# Reading a nanobody interface on a nucleotidyltransferase

The target is a nucleotidyltransferase from the Patescibacteria group, possibly one domain of the full protein. The binder is a 123-residue nanobody.

Target sequence: MELSKTKKLLLDLRRATQRLEEALEAEPTQLHQDATIQRFEFTFELAWKLMRVMILDKGIEVFGPKNVIRRAAQVELINDPETWIEFLKARNLTTHVYDQPVAEEIYNQAKKFPEVVRELIERAEKEIE

Starting nanobody: QVQLVESGGGLAQAGGSLRLSCAASGRTDIIEFYAWFRQPPGKEREFVAAGRRRGDSTYYADSVKGRFTISRDNAKNTVYLQMNSLKPEDTAVYYCAAIVFDDDDDFTMKYYWGQGTQVTVSS

Co-folded model of the target and the binder:
Amino acid sequence: MELSKTKKLLLDLRRATQRLEEALEAEPTQLHQDATIQRFEFTFELAWKLMRVMILDKGIEVFGPKNVIRRAAQVELINDPETWIEFLKARNLTTHVYDQPVAEEIYNQAKKFPEVVRELIERAEKEIE
Amino acid sequence: QVQLVESGGGLAQAGGSLRLSCAASGRTDIIEFYAWFRQPPGKEREFVAAGRRRGDSTYYADSVKGRFTISRDNAKNTVYLQMNSLKPEDTAVYYCAAIVFDDDDDFTMKYYWGQGTQVTVSS
Repeated sequence: MELSKTKKLLLDLRRATQRLEEALEAEPTQLHQDATIQRFEFTFELAWKLMRVMILDKGIEVFGPKNVIRRAAQVELINDPETWIEFLKARNLTTHVYDQPVAEEIYNQAKKFPEVVRELIERAEKEIE
Repeated sequence: QVQLVESGGGLAQAGGSLRLSCAASGRTDIIEFYAWFRQPPGKEREFVAAGRRRGDSTYYADSVKGRFTISRDNAKNTVYLQMNSLKPEDTAVYYCAAIVFDDDDDFTMKYYWGQGTQVTVSS
């Protein structure tokens, strides 16, 4: 059976979230911190694209992660758009991450991210049943 | 838009101190981080110190940790770099920077830079 684009994104997001959680549990080294930041960035990309596809499935077209996050809150895929905007800011830091303060800020957001992503996953699963 | 003006640079002897100032103007309410960078002669620009505009988080390059202190005066929209125990290798043009997330561009990161102030440390 072929999976829909939404179901594939949801499955990929679940796997990415688990890999991010595993990286956060590991003893921190500089190499592990870099891998954690990369997993955070990847997981965030899957999350906002899942929201975009589900919003499009409702007949609403939005462009860019800021607008997707705001619309996702309006359609109750997520509760707290302000928290998701802080994650978006952290994702934007990942493209220029070689300064120490940027890496620590991203890491602090990455620690909070899995709990919030699992809420999105639960709501997305209910919608596609 | 944010404008930054550095001052306080000059000539110091090794072991001495200098205090740099950076006055911010314009849309200072959108600044997330203040930072100091420096460019030694013939080298690339390198990070020195940063702090959040709101909150107490500060960060330092290993080469300056324990010697330099970043601070701010929010009433004056001014950030400072206190440089103690100066070394000749601290000689550089020092740049103030402000880091902003652009709401109109999906909160992409933008840097605003000052013009720089020269610090020269003689042995």

The site on the target is mostly helical. It includes basic Lys66 and Lys89, polar Asn92 and His96, nonpolar Leu93 and Pro101, and acidic Glu86, Glu104 and Glu105.

All structures and binding effects here are computed, and would need confirming by experiment. Numbering runs sequentially along each chain, without an antibody scheme. Each step makes replacements in the incumbent, the best nanobody so far, and residues below are the nanobody's unless marked as the target's.

## Step 1

Q: If I introduce Met109Pro, does predicted binding go down?

A: No, it goes up, and this variant becomes the incumbent. Methionine in CDR3 rests against target Leu93 and His96. Proline keeps both contacts and adds target Asn92. Its ring restricts the backbone, which may hold the loop in a shape that suits the helix.

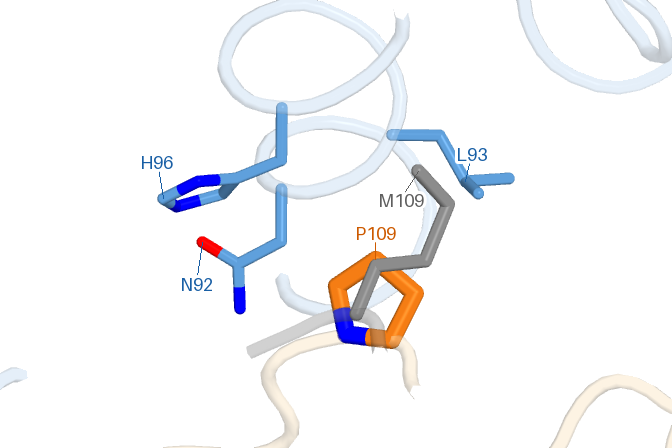
Met109Pro beside target Asn92, Leu93 and His96, with the old side chain gray, the new one orange and target residues blue. Dashes in these pictures mark polar contacts in a single prediction; only those that persist from model to model count as bonds in the text.

## Step 2

Q: Assuming Ile30Leu + Glu32Ala + Arg54Ser + Lys110Tyr were built, would it beat the incumbent?

A: The prediction is yes, and all four replacements carry forward. Alanine in CDR1 gives up Glu32's salt bridge to target Lys89, but also removes a negative charge near target Glu86. The other three positions make no lasting contact before or after. Elsewhere, Phe47 and Tyr60 reach target Gln100, and Ala50 meets target Pro101. Reduced repulsion may help, though no single replacement can be credited.

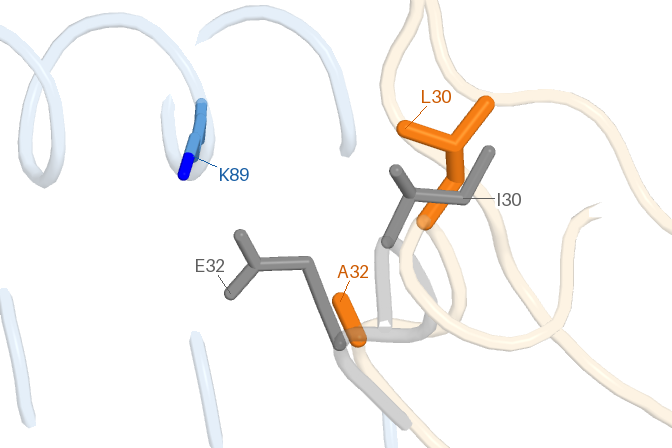
Glu32Ala and Ile30Leu, shown with target Lys89.

## Step 3

Q: True or false: Phe33Leu + Phe107Gly + Thr108Pro + Tyr111Arg binds less tightly than the incumbent.

A: True, predicted binding is far weaker, and the incumbent stays. No reliable bound structure emerges, so only the old contacts can guide us. Phe107 lies against target Lys66, Ile85 and Lys89, Phe33 against target Glu105, and Tyr111 against target His96. Removing three aromatic rings may cost too much packing, and adjacent glycine and proline could reshape CDR3.

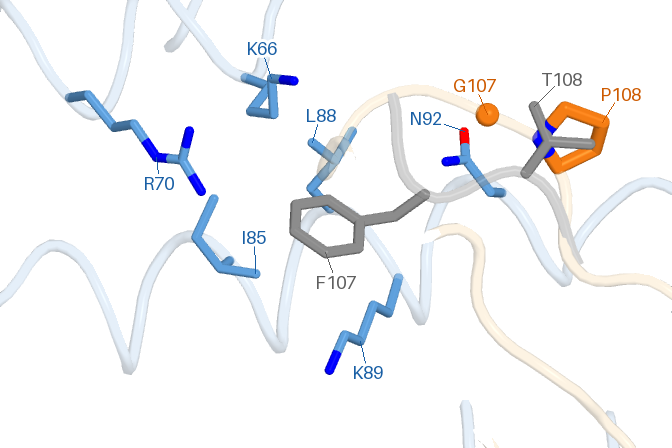
Phe107Gly and Thr108Pro overlaid on the earlier pose, near target Lys66, Ile85, Lys89 and Asn92.

## Step 4

Q: Is the effect of Arg52Lys + Phe101Gln + Asp106Lys + Tyr111Ser on affinity positive, negative or null?

A: Strongly negative, as modelled, so it is discarded. In the incumbent, CDR2's Arg52 forms salt bridges with target Glu86 and Glu105, and Phe101 covers target Lys89 and Leu93. The variant cannot be placed with confidence. Lysine may span two acids poorly, glutamine offers less nonpolar surface, and Asp106Lys would put positive charge near target Lys66.

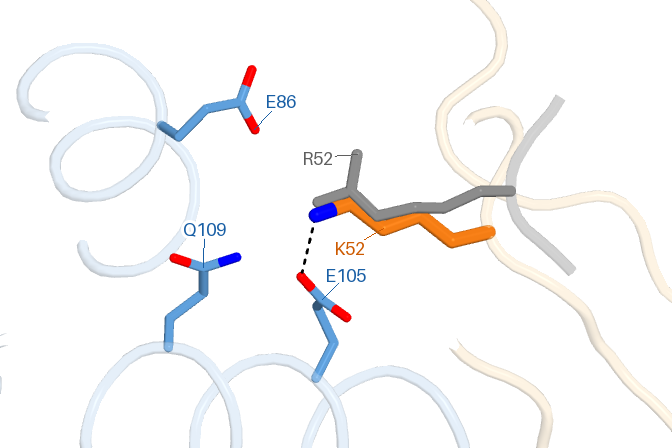
Arg52Lys with target Glu86, Glu105 and Gln109.

## Step 5

Q: Suppose I introduce Arg52Leu + Tyr59Phe + Asp104Glu + Tyr111Thr. What happens to binding?

A: Predicted binding falls sharply, and the incumbent stands. Leu52 loses both salt bridges. Phe59 still touches target Pro101 and Glu104 but lacks the hydroxyl that bonded to target Glu105. Thr111 only grazes target His96, while position 104 has little contact to lose. Depriving target Glu105 of two polar partners is a plausible cause.

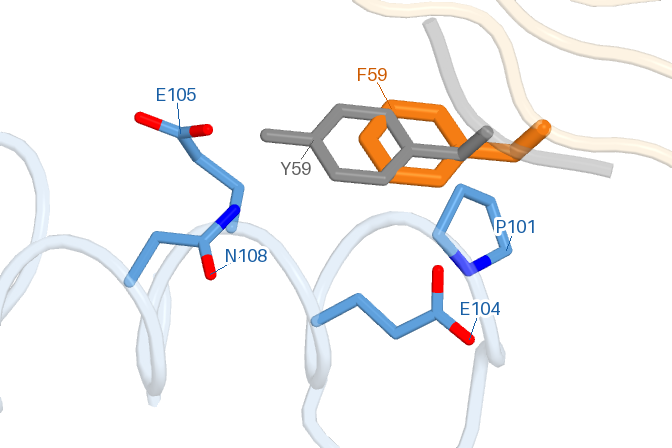
Tyr59Phe with target Pro101, Glu104, Glu105 and Asn108.

## Step 6

Q: So if I introduce Asp103Ser + Asp106Ser + Tyr111Lys, does binding go down?

A: Yes, computed binding drops steeply, and nothing is kept. In the incumbent, Asp103's backbone bonds to target Lys66, and Asp106's side chain bonds to that lysine's backbone. The variant's placement is uncertain, but removing two acids and adding a base may make CDR3 a poorer match for the target's lysines.

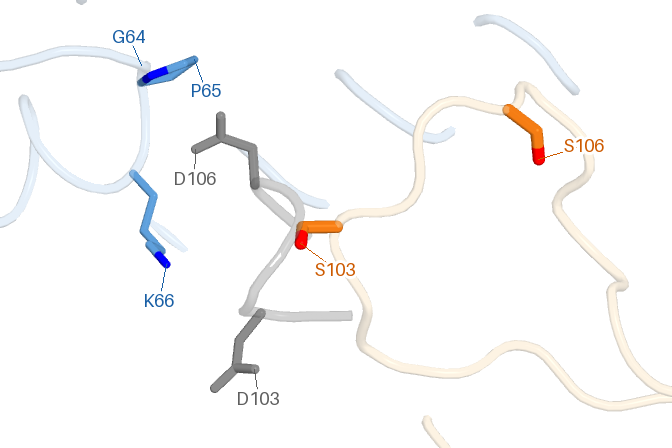
Asp106Ser and Asp103Ser overlaid on the earlier pose, with target Gly64, Pro65 and Lys66.

## Step 7

Q: If Asp106Gly + Phe107Leu + Pro109Ile were built, would it outperform the incumbent?

A: Probably not; it is predicted to fall far short and is set aside. All three original residues touch target Asn92, two through backbone hydrogen bonds. Adding glycine while removing proline could loosen this stretch, though without a dependable structure the blame cannot be divided.

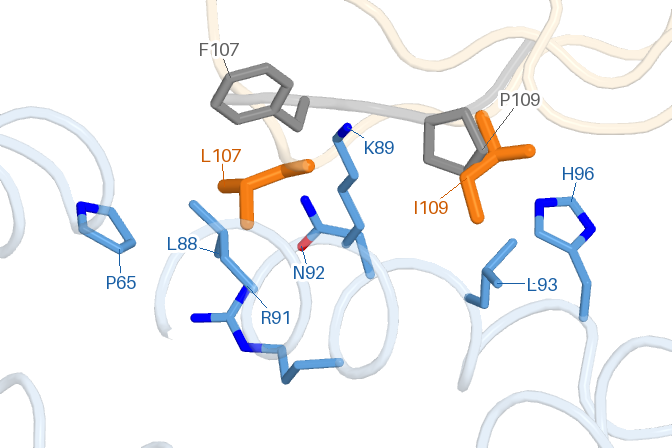
Phe107Leu and Pro109Ile overlaid on the earlier pose, near target Leu88, Lys89, Asn92, Leu93 and His96.

## Step 8

Q: True or false: Pro109Leu binds less tightly than the incumbent.

A: True, by a wide predicted margin, so proline stays. Proline nestles against target Asn92 and Leu93, whereas leucine yields no convincing complex. Since the starting methionine fits here, size alone is an unlikely explanation. Leucine may lack both proline's rigidity and the adaptability of an unbranched chain.

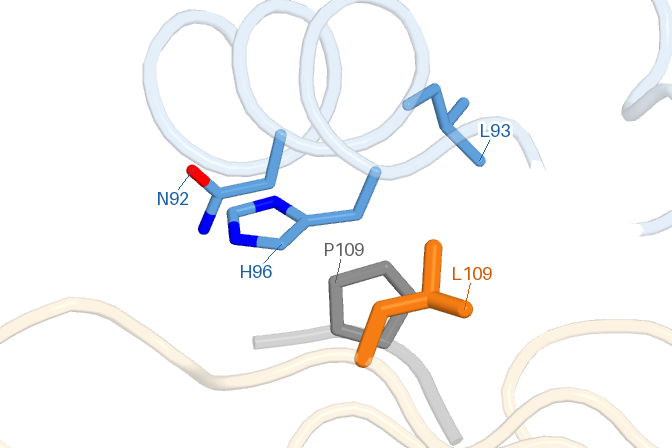
Pro109Leu with target Asn92, Leu93 and His96.

## Step 9

Q: Is the effect of Asp106Phe on affinity positive, negative or null?

A: The computed effect is very negative, and aspartate remains. Asp106 links CDR3 to target Lys66 and Asn92 through hydrogen bonds, and this replacement alone leaves the binding arrangement unresolved. A bulky nonpolar ring probably fits badly where a small polar residue approaches the target's backbone.

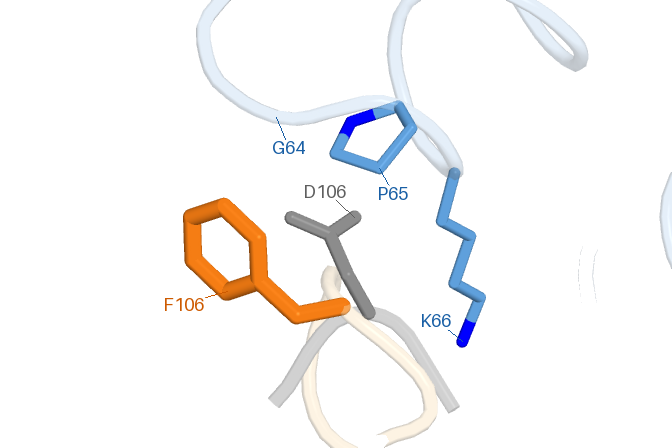
Asp106Phe with target Gly64, Pro65 and Lys66.

## Step 10

Q: Say I introduce Asp103Tyr + Asp106Arg + Tyr111Thr. What happens to binding?

A: It is expected to decrease greatly, leaving the incumbent in place. Two acids near target Lys66 become large residues, one of them positive, and the ring against target His96 disappears. Crowding and repulsion are reasonable guesses, with no trustworthy structure to check them against.

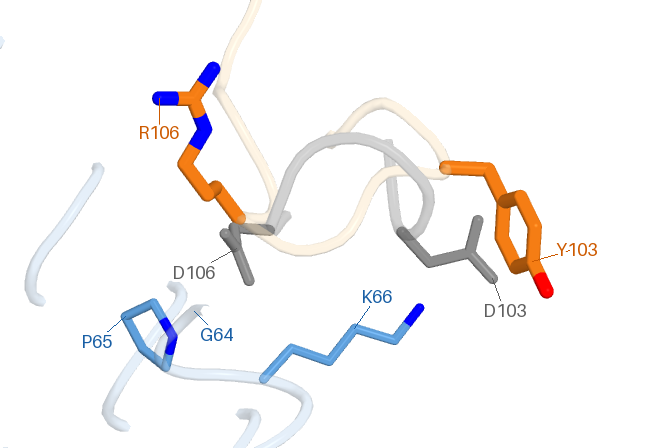
Asp106Arg and Asp103Tyr with target Gly64, Pro65 and Lys66.

## Step 11

Q: If I introduce Tyr59His + Phe101Asp + Asp106Pro, does binding go down?

A: Yes, predicted binding plunges, and the variant is dropped. Its contacts cannot be assigned, but aspartate would bring charge to where Phe101 covers target Leu93. Histidine may not reach target Glu105 as tyrosine does, and proline could distort the backbone that bonds to target Asn92.

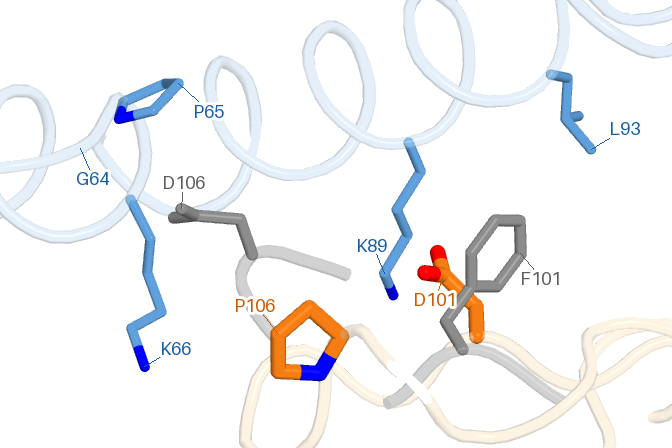
Asp106Pro and Phe101Asp overlaid on the earlier pose, near target Lys66, Lys89 and Leu93.

## Step 12

Q: Assuming Ala32Tyr + Phe33Leu + Phe107Leu were built, would it beat the incumbent?

A: Most likely yes, by prediction, and it becomes the new incumbent. Where alanine has no stable contact, Tyr32 lies across target Lys89, Leu93 and Glu105, hydrogen bonding to the last. Leu33 leaves target Glu105 and only brushes target Pro101. Leu107 trades target Ile85 for target Leu88 and keeps its backbone bond to target Asn92.

Elsewhere, Ser57 bonds to target Asn108 and Ile99 meets target Leu93, while Asp103 and Asp106 lose their bonds to target Lys66. Tyrosine's ring and hydroxyl plausibly suit this mixed surface, although its contribution is not isolated.

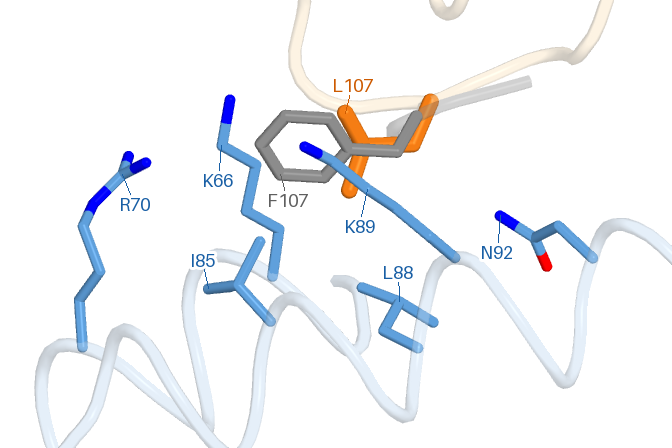
Phe107Leu with target Lys66, Ile85, Leu88, Lys89 and Asn92.

## Step 13

Q: True or false: Ile99Gly binds less tightly than the incumbent.

A: True, modelled binding is much weaker, and isoleucine is retained. Ile99, at the start of CDR3, makes a hydrophobic contact with target Leu93. With glycine, no credible complex appears. Losing the side chain may both remove that packing and slacken the loop's base.

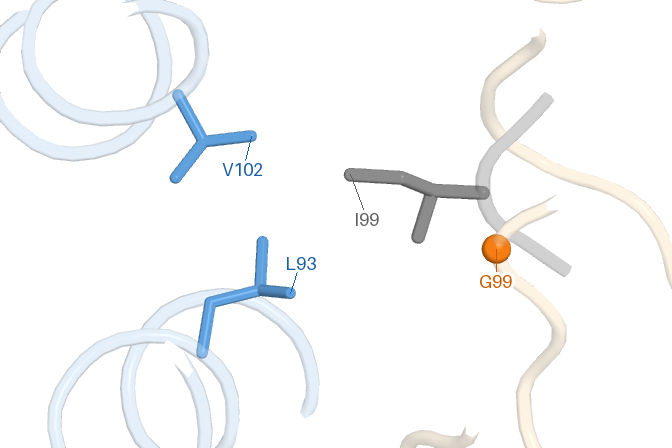
Ile99Gly with target Leu93 and Val102.

## Step 14

Q: Is the effect of Leu33Ile + Ala50Gly + Tyr59Glu + Phe101Leu on affinity positive, negative or null?

A: Heavily negative in the prediction, so the incumbent holds. Glu59 loses the hydrogen bond to target Glu105 and sets a like charge beside target Glu104. Gly50 no longer touches target Pro101. Ile33 gains target Glu105, and Leu101 preserves phenylalanine's partners. Repulsion at the acidic patch is a likely contributor.

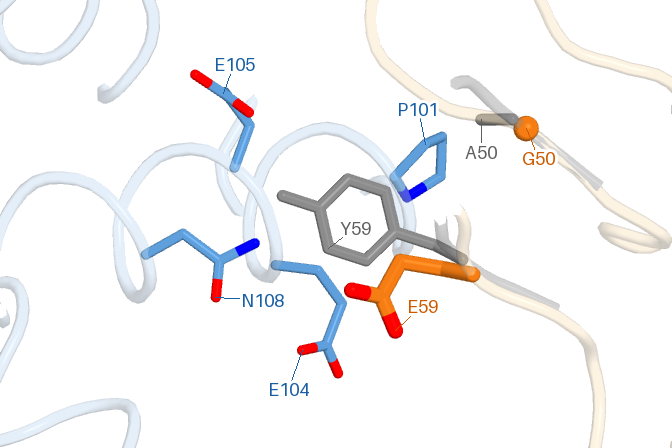
Tyr59Glu and Ala50Gly with target Pro101, Glu104, Glu105 and Asn108.

## Step 15

Q: Suppose I introduce Tyr111Ala. What happens to binding?

A: Predicted binding decreases, and tyrosine stays. Tyr111 leans on target His96 and Asp99 and hydrogen bonds to the latter, while alanine reaches neither. New salt bridges, from Asp56 to target Lys112 and from Asp105 to target Lys66, apparently do not compensate. The loss is milder than in the combinations that replace Tyr111, suggesting their other replacements also matter.

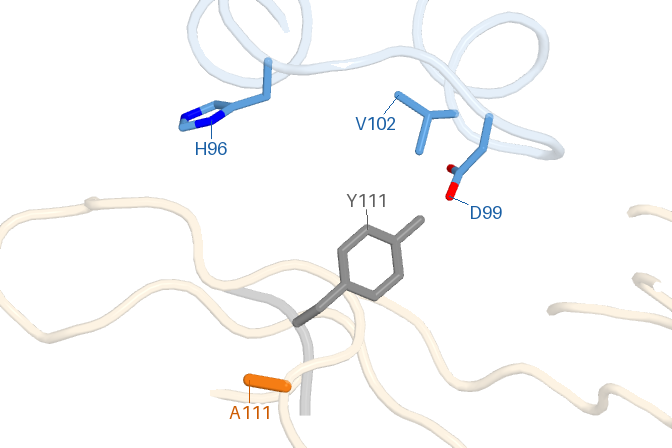
Tyr111Ala with target His96, Asp99 and Val102.

## The resulting design

The best design comes from step 12 and carries Ile30Leu + Glu32Tyr + Phe33Leu + Arg54Ser + Phe107Leu + Met109Pro + Lys110Tyr. It is predicted to bind far better than the start, with moderate confidence in its interface.

Final sequence: QVQLVESGGGLAQAGGSLRLSCAASGRTDLIYLYAWFRQPPGKEREFVAAGRRSGDSTYYADSVKGRFTISRDNAKNTVYLQMNSLKPEDTAVYYCAAIVFDDDDDLTPYYYWGQGTQVTVSS

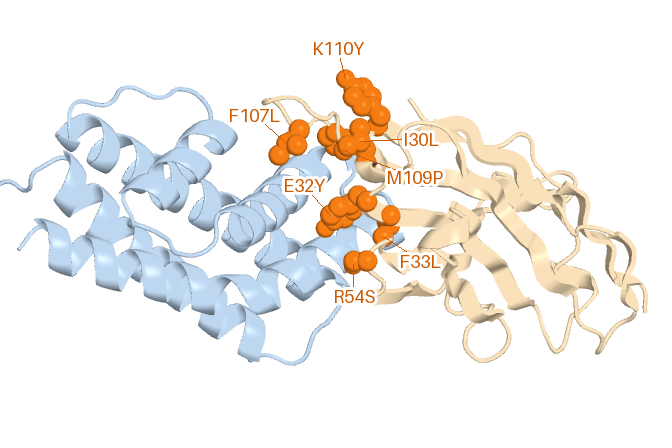
The final complex, with the target pale blue, the nanobody pale orange and side chains that differ from the start as orange spheres.

## What this target wants

The predictions favor nonpolar cover over target Lys89 and Leu93, shared among Tyr32, Ile99, Phe101, Leu107 and Pro109, with CDR3 backbone bonds to target Asn92. Around target Glu105 they favor positive charge and hydroxyl donors, supplied by Arg52, Tyr32 and Tyr59.

Single replacements give the clearest support for hydrophobic isoleucine at 99, small acidic aspartate at 106, rigid proline at 109 and tyrosine at 111. They argue against glycine at 99, phenylalanine at 106, leucine at 109 and alanine at 111. More tentatively, the combinations disfavor adding an acid beside target Glu104, putting positive charge near target Lys66, and stripping target Glu105 of its polar partners.